How does a small protein grip a site made mostly of loops? On this target, a DUF6292 domain-containing protein from Actinomycetota, the site mixed acidic side chains and exposed backbone with proline and aromatic rings. Water solvates such polar groups well, so a binder had to compensate for whatever water it displaced.

The target sequence: MTDHREPLEHPDSWVDAARNYMTQSVHALLQRGLGIDRSWLDPSDPRDATVVLADTRALVWDEVTGWRIGRFGSGAQGVRTALEGAVHLGGGPLPPPAELARRVARGTAGPRREYRSYADSDGFDEVLRRY

The starting design, an 86-residue minibinder: DIARIVENALGSIRRRLEGENSGSKLRLLRILKSKRSIDERGRPVYVARLKLRRTRNGVSDTIEVRARFVHDERYPRYYKLTELEQ

Structure prediction before any mutation:
């Protein structure tokens, strides 16, 4: 496991589309004083990403349910992360990075929701790529 | 571990079979065959015949595919889908 705080470029371009959003999210968390140990992209379907914080918590994002936070239970690049005591943060599937960081800092909670379906084109990839 | 490699690649398999906008969901039912080898550049390779469940709007069918996966050194647990044949 490398100590990259920002996710590395992913060889699958569809997965890599999330890299900039995740990088900006890492930066927003750092700006709020949250220490970050490492992050990664994948697995996919849905696309998933993990940010492990220096304080034993982790954040998980996926393109369907957005962000959740909890104590890091298990996970590694290529394996879906399990969180203990997971709490969804709300804010939709792609909250602005500053809003994500604010929600983490405030401990904001929301219900688990599935914000997206693959059955319809919803412009999500176009928005994701603009970050 | 071929099962993990396949699970991680289900999105790539779906996109190759049905395009980027597919509403289908794939699930691995069974690995029918698999073979591990090394390519000419020394990279680990798996070739596997897979039985998959495909579901869209509550309607399911079963498909078989042959897939080839090649290790990518930039992501140590990642095998890239390089060939797919239905």
């Amino acid at each position: 496991m490398t100590d990259h705080r920002e996710p590395l470029e992913h060889p699958d371009s569809w997965v890599d589309a999330a890299r900039n959003y995740m990088t900006q999210s890492v930066h927003a968390l750092l700006q709020r004083g949250l220490g970050i140990d490492r992050s990664w992209l994948d697995p996919s379907d849905p696309r998933d990403a993990t940010v492990v914080l220096a304080d034993t918590r982790a954040l998980v994002w996926d393109e369907v349910t957005g962000w959740r936070i909890g104590r890091f239970g298990s996970g590694a690049q290529g394996v879906r992360t399990a969180l203990e005591g997971a709490v969804h943060l709300g804010g939709g599937p792609l909250p602005p990075p500053a809003e994500l960081a604010r929600r983490v800092a405030r401990g904001t909670a929301g219900p688990r929701r599935e914000y997206r379906s693959y059955a319809d084109s919803d412009g999500f990839d176009e928005v994701l790529r603009r970050y | 571990d071929i099962a993990r490699i396949v699970e991680n690649a289900l999105g790539s398999i779906r996109r190759r079979l049905e395009g980027e906008n597919s509403g289908s969901k794939l699930r691995l039912l069974r690995i029918l065959k698999s073979k591990r080898s090394i390519d000419e550049r020394g990279r680990p390779v798996y070739v596997a015949r897979l039985k998959l469940r495909r579901t869209r709007n509550g309607v399911s069918d079963t498909i078989e595919v042959r897939a080839r996966f090649v290790h990518d050194e930039r992501y140590p647990r990642y095998y890239k889908l390089t060939e797919l044949e239905q």

Every structure and every verdict on binding here came from computation, not from experiment.

In the starting model, the binder's first helix supplied the polar contacts. Its N8 hydrogen-bonded to the backbone of target G78, and its S12 to target D12. Binder R14 and R15 formed salt bridges with target D45 and D12 and lay against target Y118 and W14, respectively. A binder loop gathered D72, Y75 and Y78 around target P11. Each mutant carried swaps in the binder and was compared with the working design, the best one up to that point.

The first mutant changed R to H at position 14 and Y to S at position 75. Its predicted interaction with the target suffered. R14 had paired with target D45, while Y75 had covered target L8, H10, P11 and Q77. The mutant could not be placed reliably, so its contacts were unknown. Histidine is shorter than arginine and mostly neutral, and serine has no ring, so either loss could have been responsible.

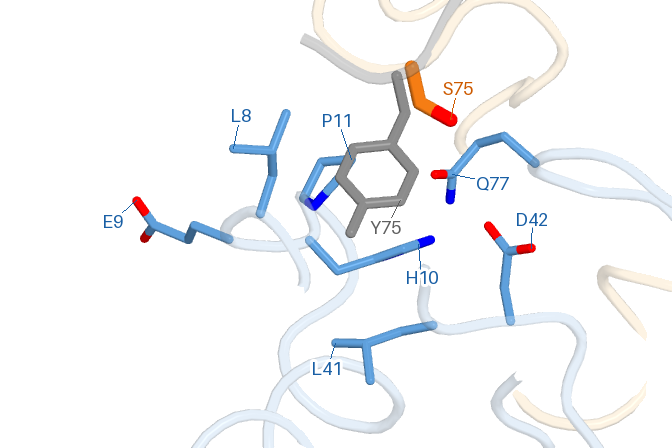
Y to S at position 75 near target L8, H10, P11 and Q77, with the old side chain gray, the new one orange and target residues blue. Throughout, dashed lines are the polar contacts of just the one model drawn; only those that persist from model to model count as bonds in the text.

Relative to the working design, P to A at position 76 did not appreciably alter the modelled association. This loop proline had only grazed target Q77. The mutant's placement was uncertain, but the result suggested that proline's rigid ring contributed little. The swap was not kept.

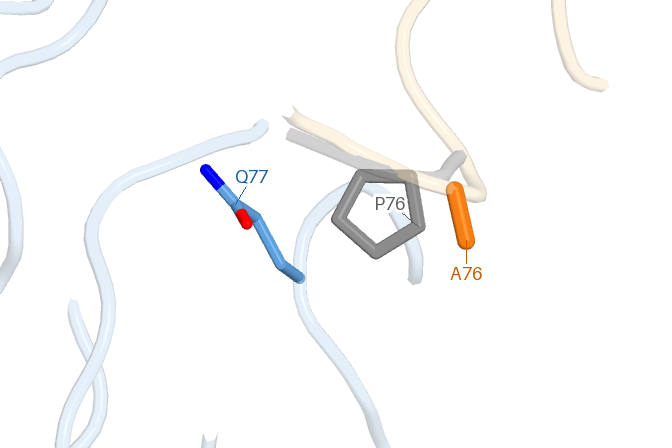
P to A at position 76, beside target Q77.

Following Y to V at position 78 and K to R at position 80, predicted binding was reduced. Y78 had rested against target H10 and P11, whereas K80, on the fourth strand, had scarcely reached P11. No dependable pose emerged. Aromatic rings stack well on proline, which made the lost tyrosine the likelier cause, although the swaps were not separated.

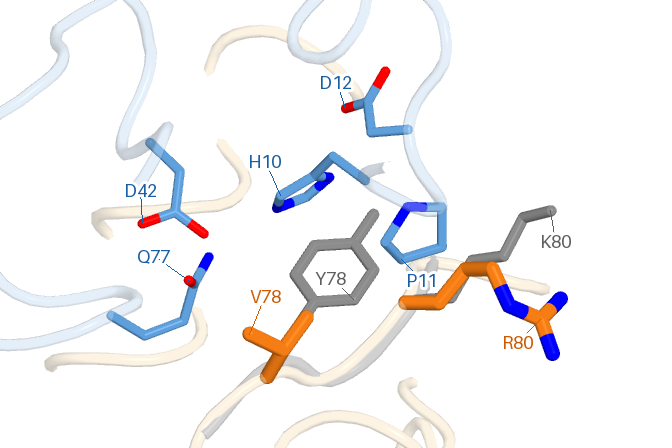
Y to V at position 78 and K to R at position 80, near target H10, P11 and D12.

With R to M at position 77, engagement with the target was expected to be preserved. The arginine had used its backbone to hydrogen-bond to target Q77, and methionine instead lay against target Q77 and V79. A polar contact seemed to have been traded for packing of similar worth, and the starting design stayed in place.

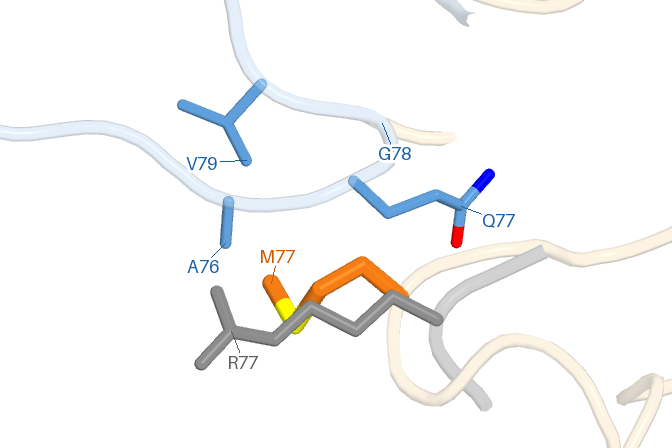
R to M at position 77, with target A76, Q77, G78 and V79.

In the mutant with S to A at position 12 and R to A at position 16, computed recognition of the target was better. A12 gave up serine's hydrogen bond and only brushed target D12, while position 16 made no lasting contact before or after. The contacts therefore did not explain the gain, though alanine favors helices and may have steadied this one. Both swaps entered the working design.

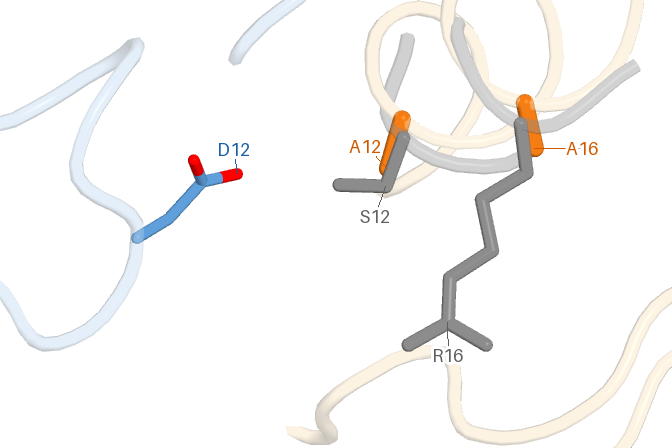
S to A at position 12 and R to A at position 16, with target D12.

The next mutant combined G to Y at position 11, E to N at position 20 and Y to K at position 78. Its predicted interaction suffered greatly, and no trustworthy pose was found. G11, in the first helix, had sat just against target S44 and D45, where a ring might not fit. Binder E20 had touched target W14, and Y78 had covered target H10 and P11. Crowding, lost packing or both could have done the damage.

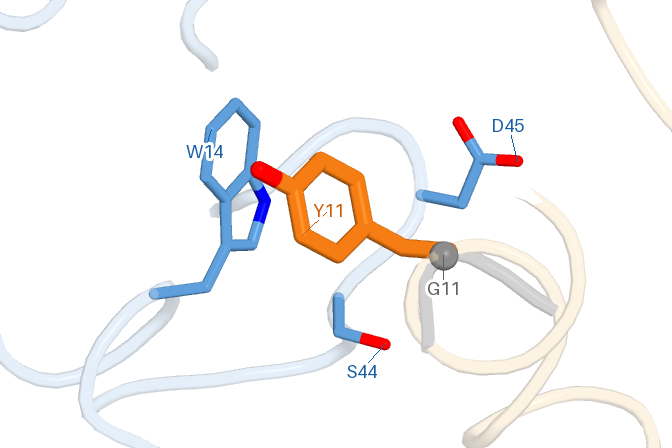
G to Y at position 11, laid onto the earlier design's pose near target W14, S44 and D45.

Compared with the working design, L to F at position 10 left the computed association about the same. The leucine had made no stable target contact. Phenylalanine reached from the helix to target D45, but binder E20 lost its contact with target W14. The added contact brought no net gain, and leucine stayed.

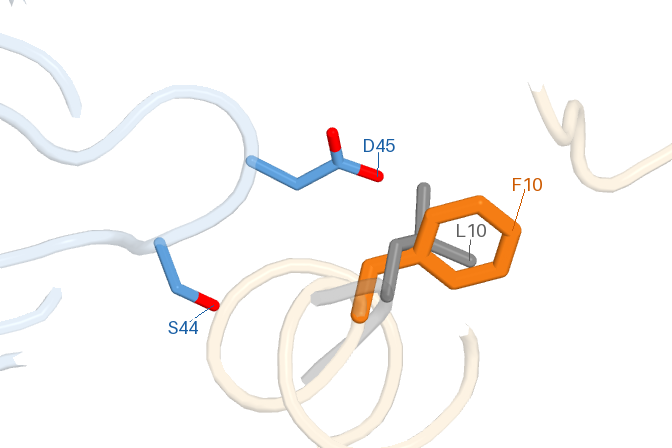
L to F at position 10, beside target S44 and D45.

After G to Y at position 11, E to Y at position 20 and Y to K at position 78, predicted binding was sharply reduced, again without a reliable pose. Tyrosine at loop position 20 fared much as asparagine had. Suspicion thus fell on the shared swaps, which put bulk beside target S44 and D45 and took a ring away from target H10 and P11.

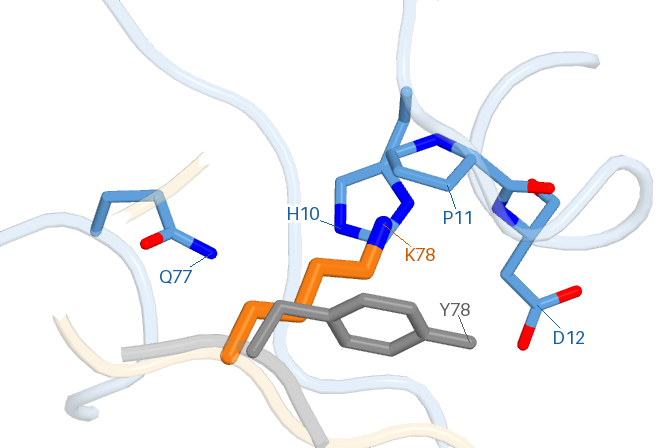
Y to K at position 78, laid onto the earlier design's pose near target H10, P11, D12 and Q77.

Once the binder took on Y to L at position 75, its engagement was predicted to be enhanced. In the working design, tyrosine had hydrogen-bonded to the backbone of target L8 and E9. Leucine lost those bonds but still nestled against target H10, P11 and Q77, and binder K25 gained a salt bridge with target E114. Nonpolar packing apparently sufficed here without a hydroxyl. L75 was carried forward.

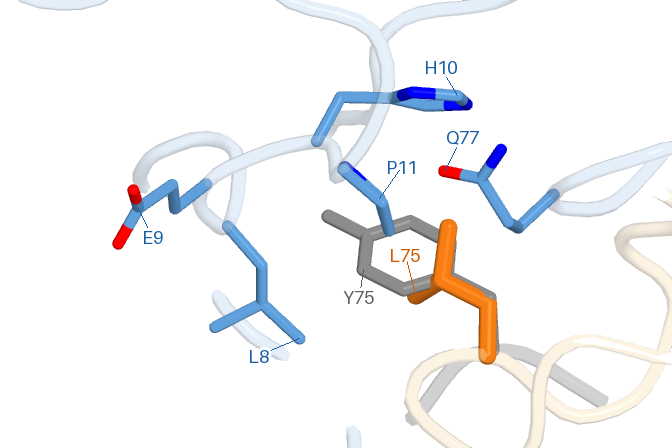
Y to L at position 75, among target L8, E9, H10, P11 and Q77.

In the mutant with G to I at position 11 and R to N at position 14, modelled recognition was far poorer. G11 had lightly touched target W14, P43 and D45, and R14 had engaged target D45 and Y118. The new complex was too uncertain to read. Branched isoleucine might have crowded the surface, and short, neutral asparagine could not replace a salt bridge.

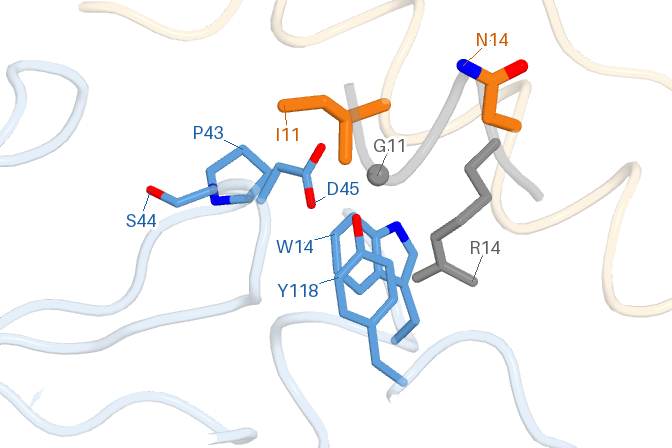
G to I at position 11 and R to N at position 14, near target W14, P43, D45 and Y118.

With K to S at position 80, the predicted interaction was essentially unaffected. Neither side chain held a persistent target contact from this strand. The salt bridge between binder K25 and target E114 disappeared, which suggested that it mattered little. The working design kept its lysine.

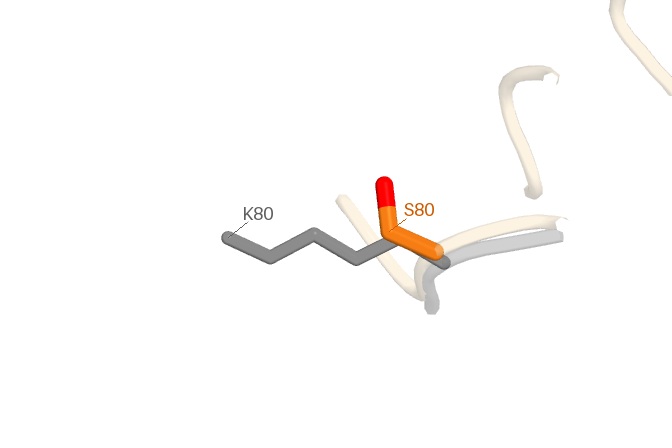
K to S at position 80, with no target residue close enough to be drawn.

Relative to the working design, E to D at position 18 together with L to Y at position 75 strengthened the predicted association. Tyrosine regained its hydrogen bonds to the backbone of target L8 and E9. Elsewhere, binder G23 and K25 formed hydrogen bonds to target A119 and S117, and Y78 reached target D12, while N8 lost its packing against target G78 and K25 its salt bridge. Both swaps were kept. The design now differed from the one before L75 only by D18, which pointed to a benefit from that helix residue. Any such effect was presumably indirect, since position 18 had no sustained target contact.

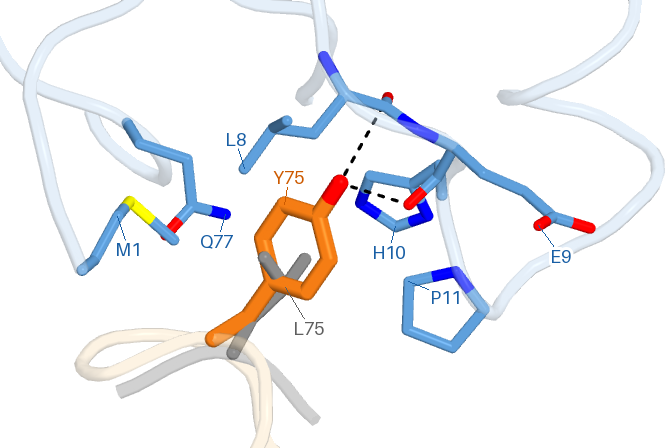
L to Y at position 75, among target L8, E9, H10, P11 and Q77.

Following G to E at position 11 and R to M at position 14, computed binding was greatly reduced, and the binder had no well-defined placement. Methionine removed the charge that had paired with target D45, while glutamate put a negative charge where glycine had approached that same aspartate. Attraction had plausibly turned into repulsion.

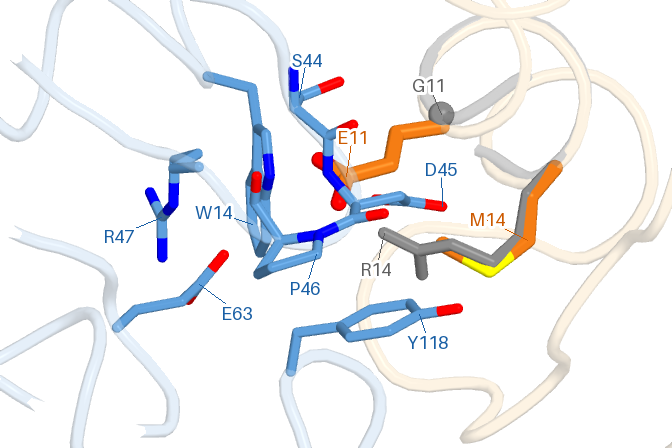
G to E at position 11 and R to M at position 14, laid onto the earlier design's pose near target W14, S44, D45 and Y118.

With N to V at position 8 and R to M at position 14, engagement was expected to be impaired. Neither new side chain held on to the target, so the hydrogen bond to target G78 and the salt bridge to target D45 both vanished. New contacts elsewhere, including a salt bridge from binder R74 to target E9, evidently did not compensate. The drop was smaller than when M14 came with E11, hinting that the glutamate had carried its own cost.

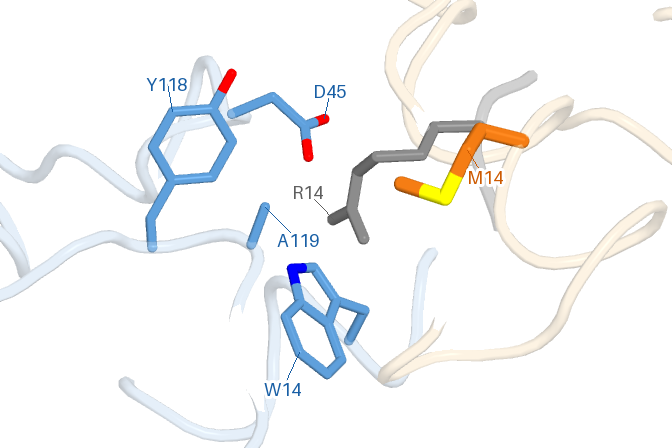
R to M at position 14, near target W14, D45, Y118 and A119.

In the mutant with Y to K at position 75 and R to T at position 77, predicted recognition was much poorer. K75 kept a hydrogen bond to the backbone of target E9 and still touched P11 and Q77, but lost tyrosine's bond to L8 and its packing against E9 and H10. T77 exchanged contact with target A76 for a hydrogen bond to the Q77 backbone, and binder Y78 drew away from target D12. Since leucine had served well at position 75, the cost of partly burying a charge was a reasonable explanation, though threonine could have contributed.

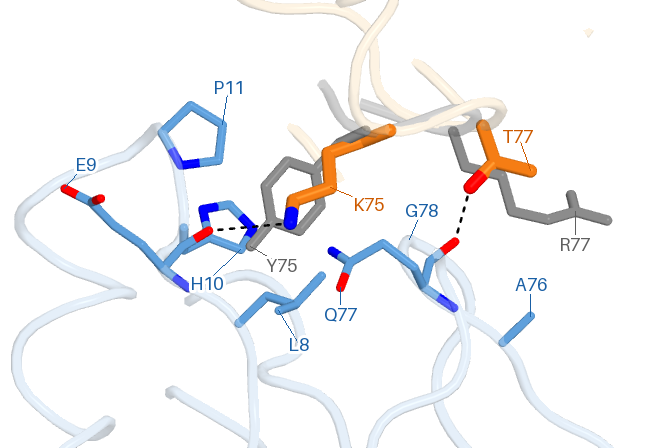
Y to K at position 75 and R to T at position 77, near target E9, H10, P11, A76 and Q77.

Another mutant changed L to K at position 10, E to P at position 20 and V to T at position 47. Its modelled interaction benefited. Proline kept the contact with target W14 while removing a negative charge near target D125, and may also have stiffened the loop. K10, like leucine, only skimmed target D45, though its charge suited that neighbor. Position 47, on the second strand, remained without steady contact. Binder R14 added packing against target D45, and Y78 lost touch with target D12. Better charge matching was a plausible reason, but no swap was isolated, and all three were kept.

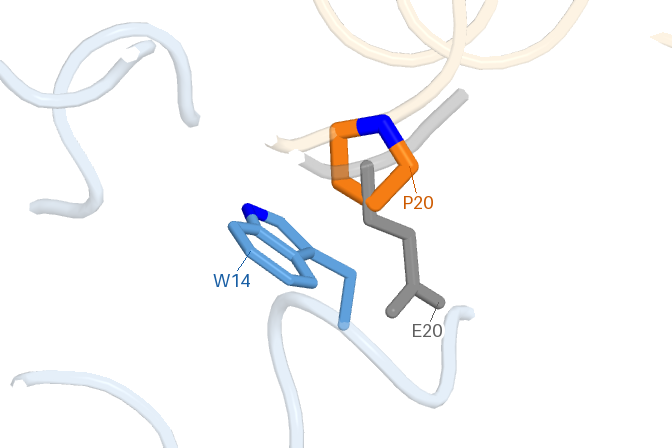
E to P at position 20, beside target W14.

This was the best design overall, predicted to bind far better than the start, with a confidently modelled interface. It carried K10, A12, A16, D18, P20 and T47.

The final sequence: DIARIVENAKGAIRRALDGPNSGSKLRLLRILKSKRSIDERGRPVYTARLKLRRTRNGVSDTIEVRARFVHDERYPRYYKLTELEQ

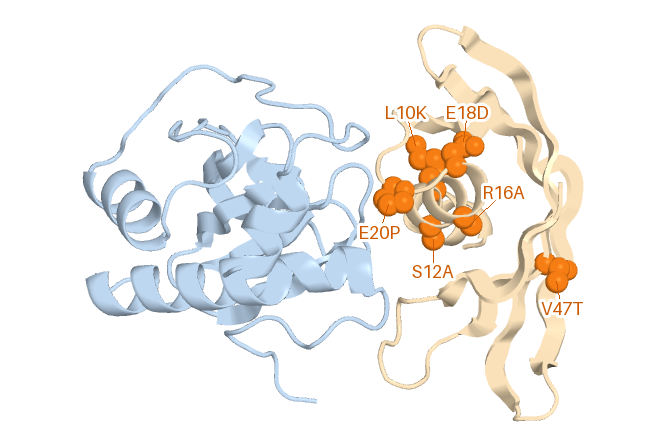
The whole final complex, with the target pale blue, the binder pale orange and the side chains that differ from the start as orange spheres.

Taken together, the predictions favored a helix that met target D45 and D12 with arginines at positions 14 and 15, offered N8 to the backbone of target G78, and kept glycine at position 11. Beyond the helix, the favored design set an uncharged P20 against target W14 and used N21, S22, G23 and K25 to hydrogen-bond along target S117 to D120. Around target H10 and P11, the models preferred tyrosine or leucine at position 75 and tyrosine at 78. They disfavored designs with bulk or negative charge at 11, without arginine at 14, with serine or lysine at 75, or with valine or lysine at 78, although each of these warnings came from swaps made in combination.